Q: The target is UPF0235 protein E6I44_11725 from a Chloroflexota bacterium: MLALRRDGERVTFTIRVTSRAAANSVGGERDGALLVRVSAPPVEGKANRAVIVLLAEALGLPKSAVRVERGTTARTKRVSVPRDAEAALQRLTK

The starting nanobody, numbered sequentially along its chain, is: EVQLVESGGGLVQAGGSLRLSCVASGIKFDRYYSAWYRQPPGNERDWVATIITTLPFQADSVKGRFTVSRDNAKNTLYLQMNSLEPEDTATYYCWDSDSGIWGQGTLVTVSS

Co-folded model of the target and the binder:
């Protein structure tokens, strides 16, 4: 089950990032975090941009609506999206 | 039951214009955000445009040429496509963020 924090018009969640993957993909859940795979190297700026692009595409959002909040590690990031995207976000964990 | 029905596709020459419509039943477009995606022949489905409340957003590849809009009284989502290019040839799908439901798609073919 994806752990969500609802704060006004946004929801915040944790993603688990695999860098240098064969292809970009999003889907599945582990320990309350959404699984994200990116081909980009594990350089924070590049990985963050790849994550934003991938999530925006999957959620049907402009890139500006997806924010990478303060990250705790290269592999575990906090992300926020508009609250209206909660249903679409939950569908990604399946 | 949620149902989305796209219309307005067809054959058009490069440089031409088309307006796509998506009529919804079982949901109200004004409560969530809605999007257009497209699937070029032999390719994956790509995001095209989204409207959030009254604010339109378009993918970089169509920015300045396509405009998404919505008429809440008619519960209809629109995609105005101008300056069409052969690369815009695709099946265009309406998508609802709350339900995750897709329409059946409407084919747009742009000839050179």
């Amino acid at each position: 089950m994806l752990a969500l924090r609802r704060d006004g018009e946004r929801v915040t969640f944790t993603i688990r990032v695999t860098s240098r993957a064969a292809a970009n993909s999003v889907g599945g859940e582990r320990d309350g975090a959404l699984l994200v795979r990116v081909s980009a190297p594990p350089v924070e700026g590049k990985a963050n941009r790849a994550v934003i692009v991938l999530l925006a595409e999957a959620l049907g959002l402009p890139k500006s609506a997806v924010r990478v909040e303060r990250g705790t590690t290269a592999r575990t990031k906090r992300v926020s999206v508009p609250r209206d995207a909660e249903a679409a976000l939950q569908r990604l964990t399946k | 039951e949620v149902q989305l029905v796209e219309s307005g596709g067809g054959l058009v020459q490069a440089g031409g214009s088309l307006r796509l419509s998506c009529v919804a039943s079982g949901i109200k477009f004004d409560r969530y955000y809605s999007a257009w995606y497209r699937q070029p022949p032999g390719n994956e489905r790509d995001w095209v445009a989204t409207i959030i409340t009254t604010l339109p957003f378009q993918a970089d590849s169509v920015k300045g040429r396509f405009t998404v809009s919505r008429d809440n009284a008619k519960n209809t989502l629109y995609l105005q496509m101008n300056s069409l290019e052969p690369e815009d040839t695709a099946t265009y799908y309406c998508w609802d963020s709350d339900s995750g439901i897709w329409g059946q798609g409407t084919l747009v073919t742009v000839s050179s």

A: Every structure and outcome here comes from computational prediction, not from an assay.

Q: With L55N, is binding to the target tightened or loosened?

A: Seemingly neither, in the prediction. This CDR2 position makes no lasting target contact as leucine or asparagine, which may explain why it tolerates a polar replacement. The starting design stays.

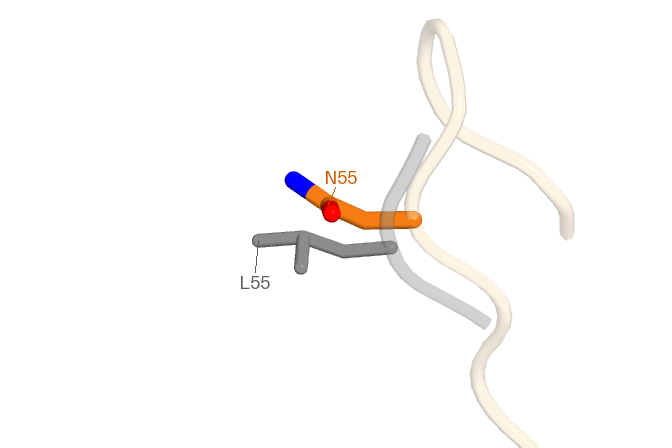
L55N, with the old side chain gray and the new one orange; target residues, blue in other close-ups, are too distant to appear. Dashes in these pictures mark polar contacts in a single prediction; the discussion ignores those that don't recur across predictions.

Q: Does Y33W reduce the binder's affinity?

A: Yes, predicted affinity falls sharply. Y33 in CDR1 hydrogen-bonds to the backbone of target L59 and packs against target L59, G60, L61, D84 and A85. With tryptophan, no reliable complex emerges. The larger ring lacks a hydroxyl and probably fits this niche poorly.

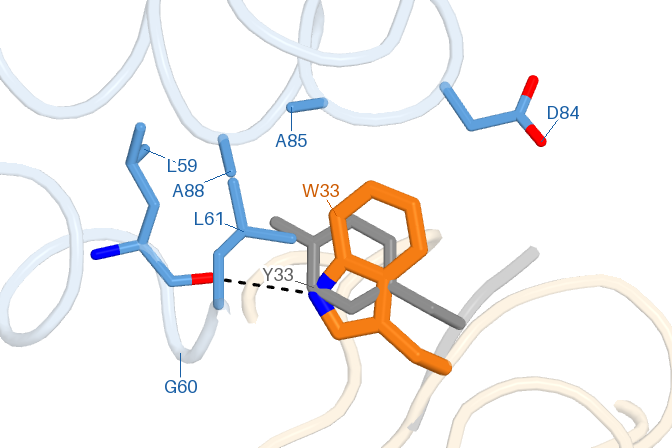
Y33W beside target L59, G60, L61, D84, A85 and A88.

Q: Can I order S97A without worrying about losing binding?

A: No, predicted binding drops. In CDR3, serine's backbone hydrogen bond to target R91 gives way to alanine packing against target A88. Binder Y33 shifts from target G60 and L61 toward A88, and binder Y37 stops packing on G60. New contacts from binder W47 and I52 apparently don't compensate.

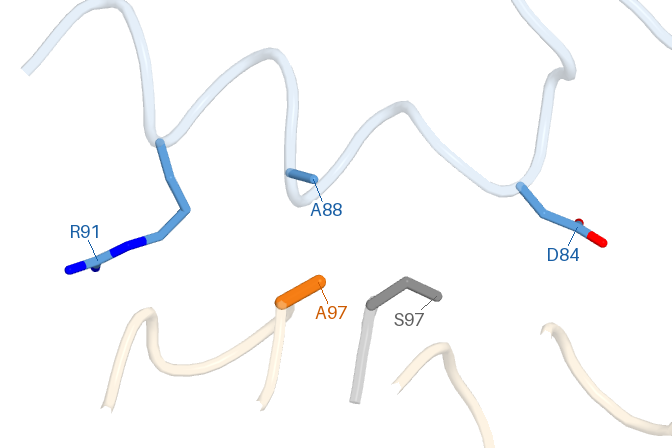
S97A with target D84, A88 and R91.

Q: Does G100A make this a better or a worse binder?

A: A much worse one, by prediction. G100 in CDR3 only grazes target R91, yet the alanine variant has no dependable binding pose. The loop may need glycine's small size or backbone freedom.

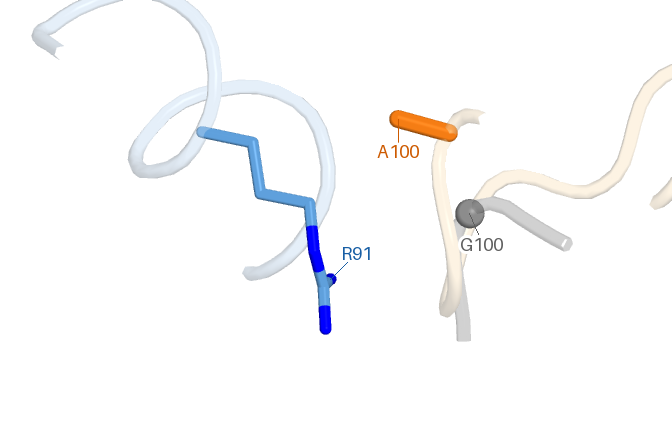
G100A near target R91.

Q: Would F57Y/S97A/G100A disrupt binding?

A: Yes, modelled binding is badly disrupted. Binder F57 in CDR2 rests against target P62, while S97 and G100 lie by target R91. The variant cannot be placed with confidence. Both alanine edits already hurt alone, so the effect of tyrosine's added hydroxyl is unknown.

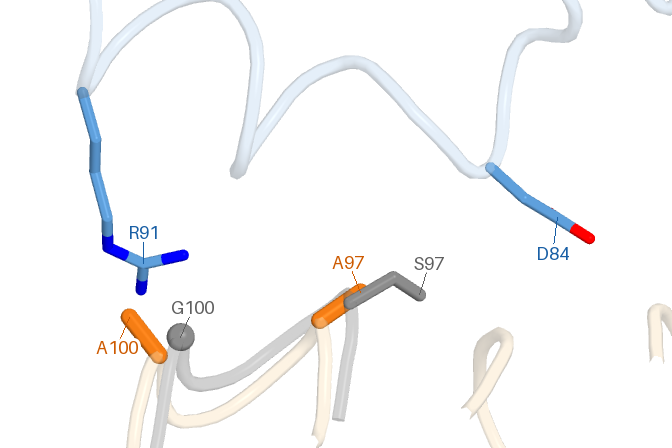
S97A and G100A with target D84 and R91.

Q: If R31M were built, would it beat the best design so far?

A: Probably not; it is predicted to fall short. R31 in CDR1 has no consistent target contact, yet replacing its charge with methionine leaves the pose uncertain. The contacts don't explain this.

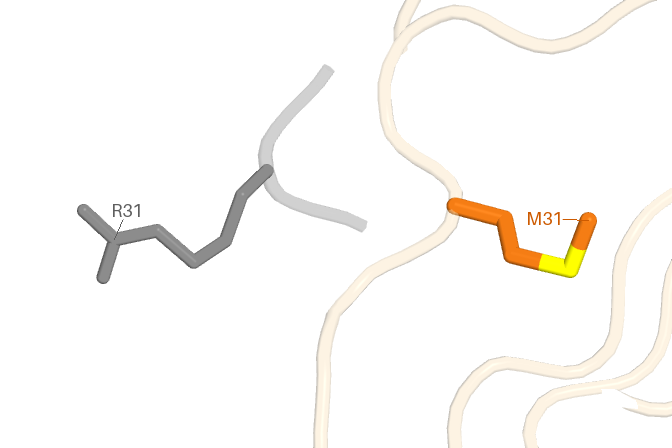
R31M overlaid on the earlier pose, with no target residue close enough to draw.

Q: With I52Y/L55N/P56T, is binding tightened or loosened?

A: Greatly loosened, by the look of the prediction, with no trustworthy pose. Of these CDR2 residues, only I52 reaches the target, brushing L61 and P62. L55N was neutral alone, so suspicion falls on tyrosine's bulk or the loss of proline's rigidity.

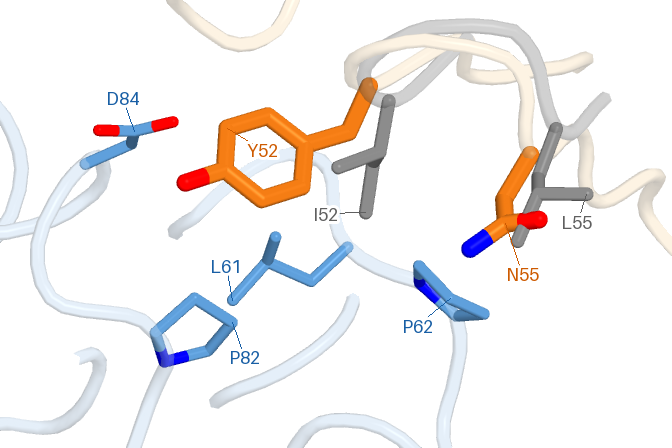
I52Y and L55N overlaid on the earlier pose, with target L61, P62, P82 and D84.

Q: Does T50V reduce affinity?

A: Yes, computed affinity goes down. T50 in CDR2 hydrogen-bonds to the backbone of target G60, whereas valine only skims target G60 and P62. The two side chains are similar in size, so the missing hydroxyl is the likely cause, even though binder W47 gains a hydrogen bond to that backbone.

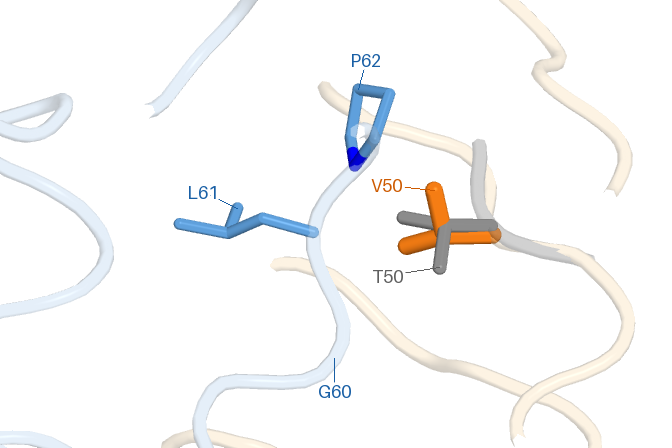
T50V beside target G60, L61 and P62.

Q: Can I order Q58S/S97A/D98R without risking binding?

A: Yes, binding is expected to improve, and all three edits carry forward in the best design so far. Position 58 in CDR2 stays off the target, while 97 and 98 keep their backbone hydrogen bonds to target R91. S97A hurt alone, so its effect seems to depend on context. The contacts don't explain the gain, and no single edit can take the credit.

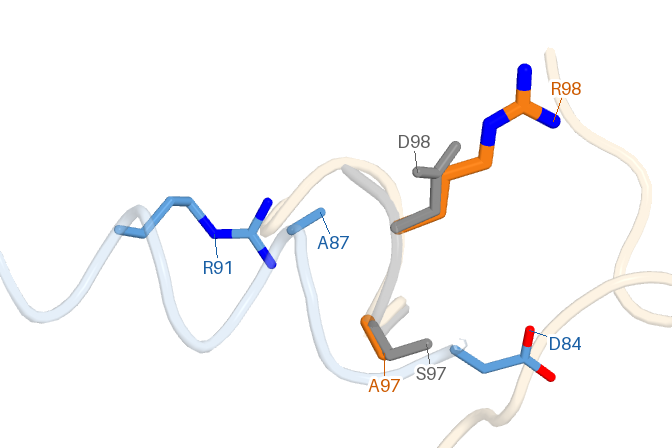
S97A and D98R with target D84, A87 and R91.

Q: On this new background, does G100A make a better or a worse binder?

A: Again a far worse one, as modelled. Glycine still just brushes target R91, and alanine again leaves no convincing complex. The apparent need for glycine survives the neighboring edits.

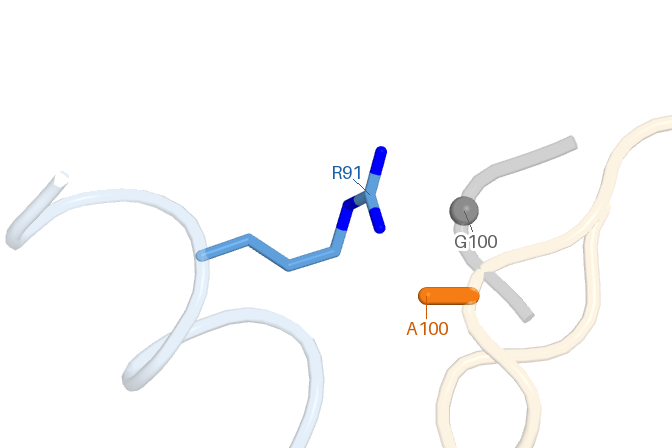
G100A beside target R91.

Q: Would I52Y disrupt binding?

A: Yes, severely, the prediction suggests. Isoleucine lightly touches target L61 and P62, and tyrosine yields no reliable pose, perhaps because its ring crowds that loop. This edit alone could account for the earlier CDR2 triple's loss.

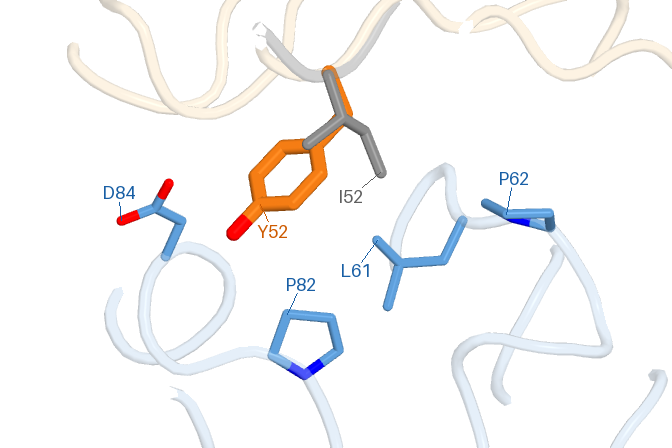
I52Y overlaid on the earlier pose, with target L61, P62, P82 and D84.

Q: Would W95Y beat the best design so far?

A: Probably not; predicted binding falls far short. W95 in CDR3 packs against L59 and A88, on two target helices, and the tyrosine variant has no secure placement. A smaller ring probably covers this hydrophobic patch less well.

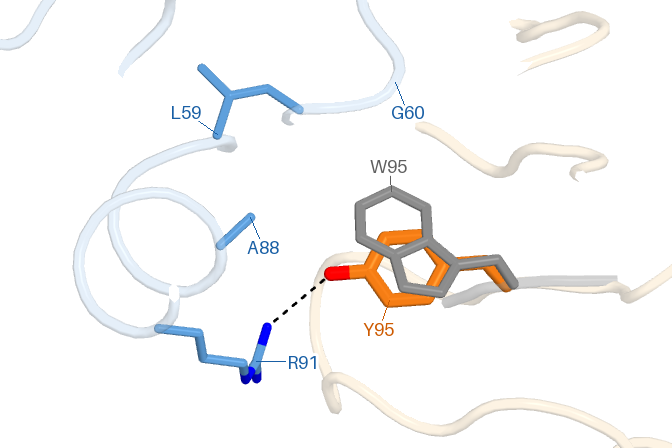
W95Y with target L59, G60, A88 and R91.

Q: With Y33T, is binding tightened or loosened?

A: Much loosened, going by the model, and the pose becomes unreliable. Threonine has a hydroxyl but is probably too short to reproduce tyrosine's bond to the target L59 backbone or its packing on target G60, L61, D84 and A85. Larger and smaller replacements both fare badly.

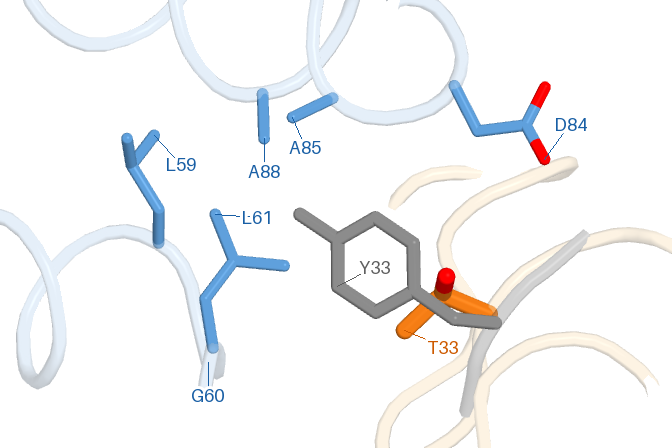
Y33T overlaid on the earlier pose, with target L59, G60, L61, D84, A85 and A88.

Q: Does T50L/I52V/G100L reduce affinity?

A: Yes, predicted affinity drops steeply, with no credible complex. Leucine at 50 cannot make threonine's side-chain hydrogen bond to target G60, valine shortens the residue beside target L61 and P62, and leucine replaces the glycine near target R91. Earlier edits make 50 and 100 the suspects, but the effects can't be separated.

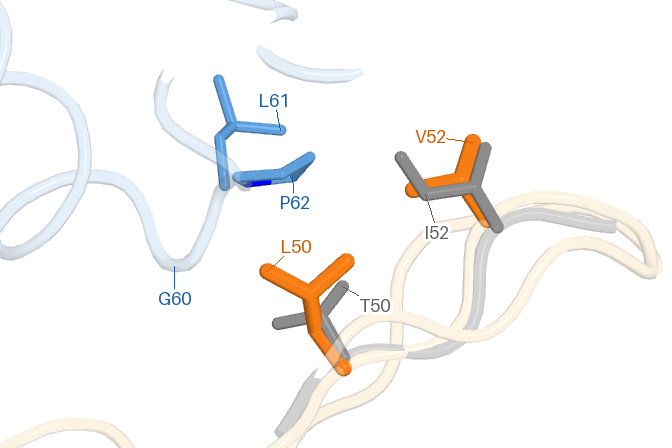
T50L and I52V overlaid on the earlier pose, with target G60, L61 and P62.

Q: Can I order Y33K/I52K/A97L without worrying about binding?

A: No, expected binding falls heavily, and no firm pose remains. The lysines replace Y33's ring and I52's branched chain, bringing charge beside hydrophobic target L61, while leucine adds bulk where A97's backbone bonds to target R91. Losing Y33 might be enough, though nothing here isolates it.

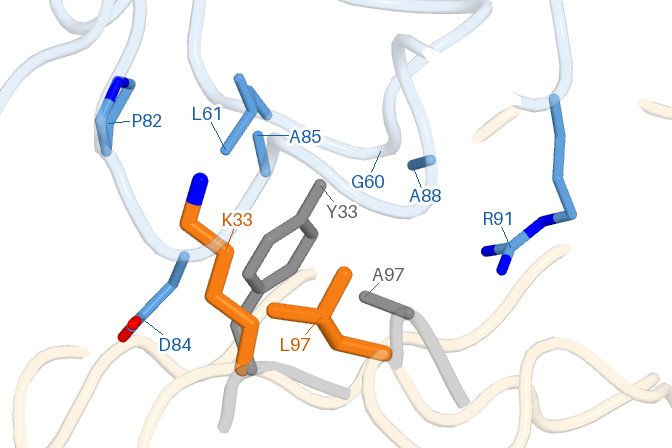
Y33K and A97L overlaid on the earlier pose, near target L61, D84, A88 and R91.

Q: Does A97P make a better or a worse binder?

A: A better one, by prediction, so it joins the best design so far. The backbone hydrogen bond to target R91 persists, presumably through the carbonyl, since proline has no amide hydrogen. Its ring may hold CDR3 in a shape that suits this bond.

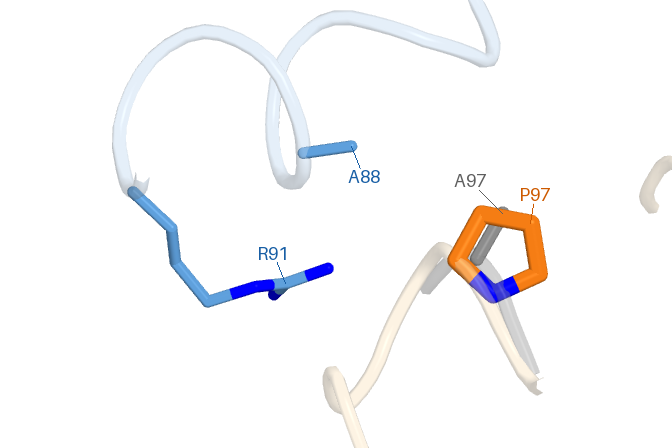
A97P with target A88 and R91.

Q: Would D30E disrupt binding?

A: No, it enhances predicted binding and is kept. The edit lengthens an acidic side chain in CDR1, but neither residue makes a stable target contact, so the interface offers no direct explanation.

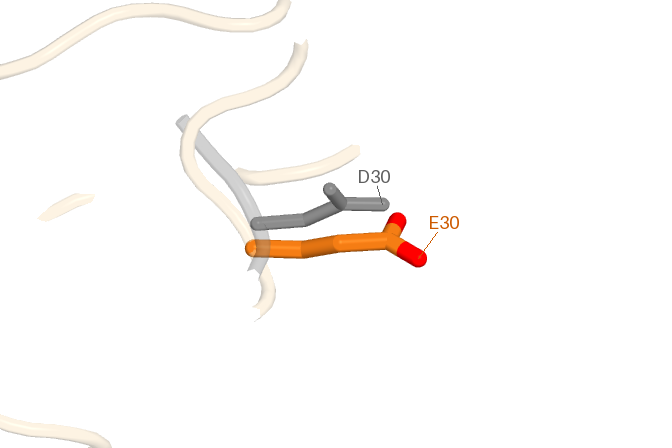
D30E, with no target residue close enough to draw.

Q: Which design is best overall?

A: The one carrying D30E/Q58S/S97P/D98R, which has a confidently modelled interface and is predicted to bind far better than the start: EVQLVESGGGLVQAGGSLRLSCVASGIKFERYYSAWYRQPPGNERDWVATIITTLPFSADSVKGRFTVSRDNAKNTLYLQMNSLEPEDTATYYCWDPRSGIWGQGTLVTVSS

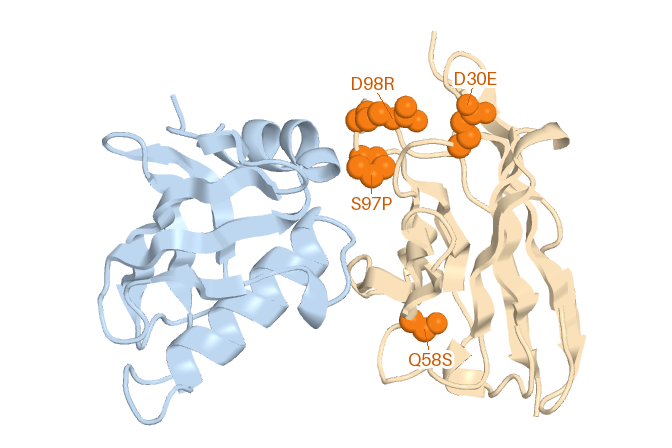
The final complex, target pale blue and binder pale orange, with side chains that differ from the start as orange spheres.

Q: What does this target want from a binder?

A: The predictions favor hydrogen bonds to the exposed backbone in and just before the target's G60–P62 loop, surrounded by close packing. That means tyrosine at binder 33, bonding to target L59, a small hydroxyl side chain at 50, bonding to target G60, and tryptophan at 95, covering target L59 and A88. Binder I52 and F57 pack on target P62, and Y32 on target D84.

The framework takes part too, though it was never edited. Binder Y37 and W47 hydrogen-bond to target E57 and pack against the loop, and binder D60 forms a salt bridge with target K63. Binder D46 sits near the like-charged target E57.

In CDR3, the predictions favor backbone bonds from 97 and 98 to target R91, with proline at 97 and glycine at 100. They disfavor replacing Y33, shrinking W95, removing T50's hydroxyl, putting tyrosine at 52 or adding a side chain at 100. They also caution against treating residues off the interface as free to change, since edits at binder 30 and 31 both shift the outcome.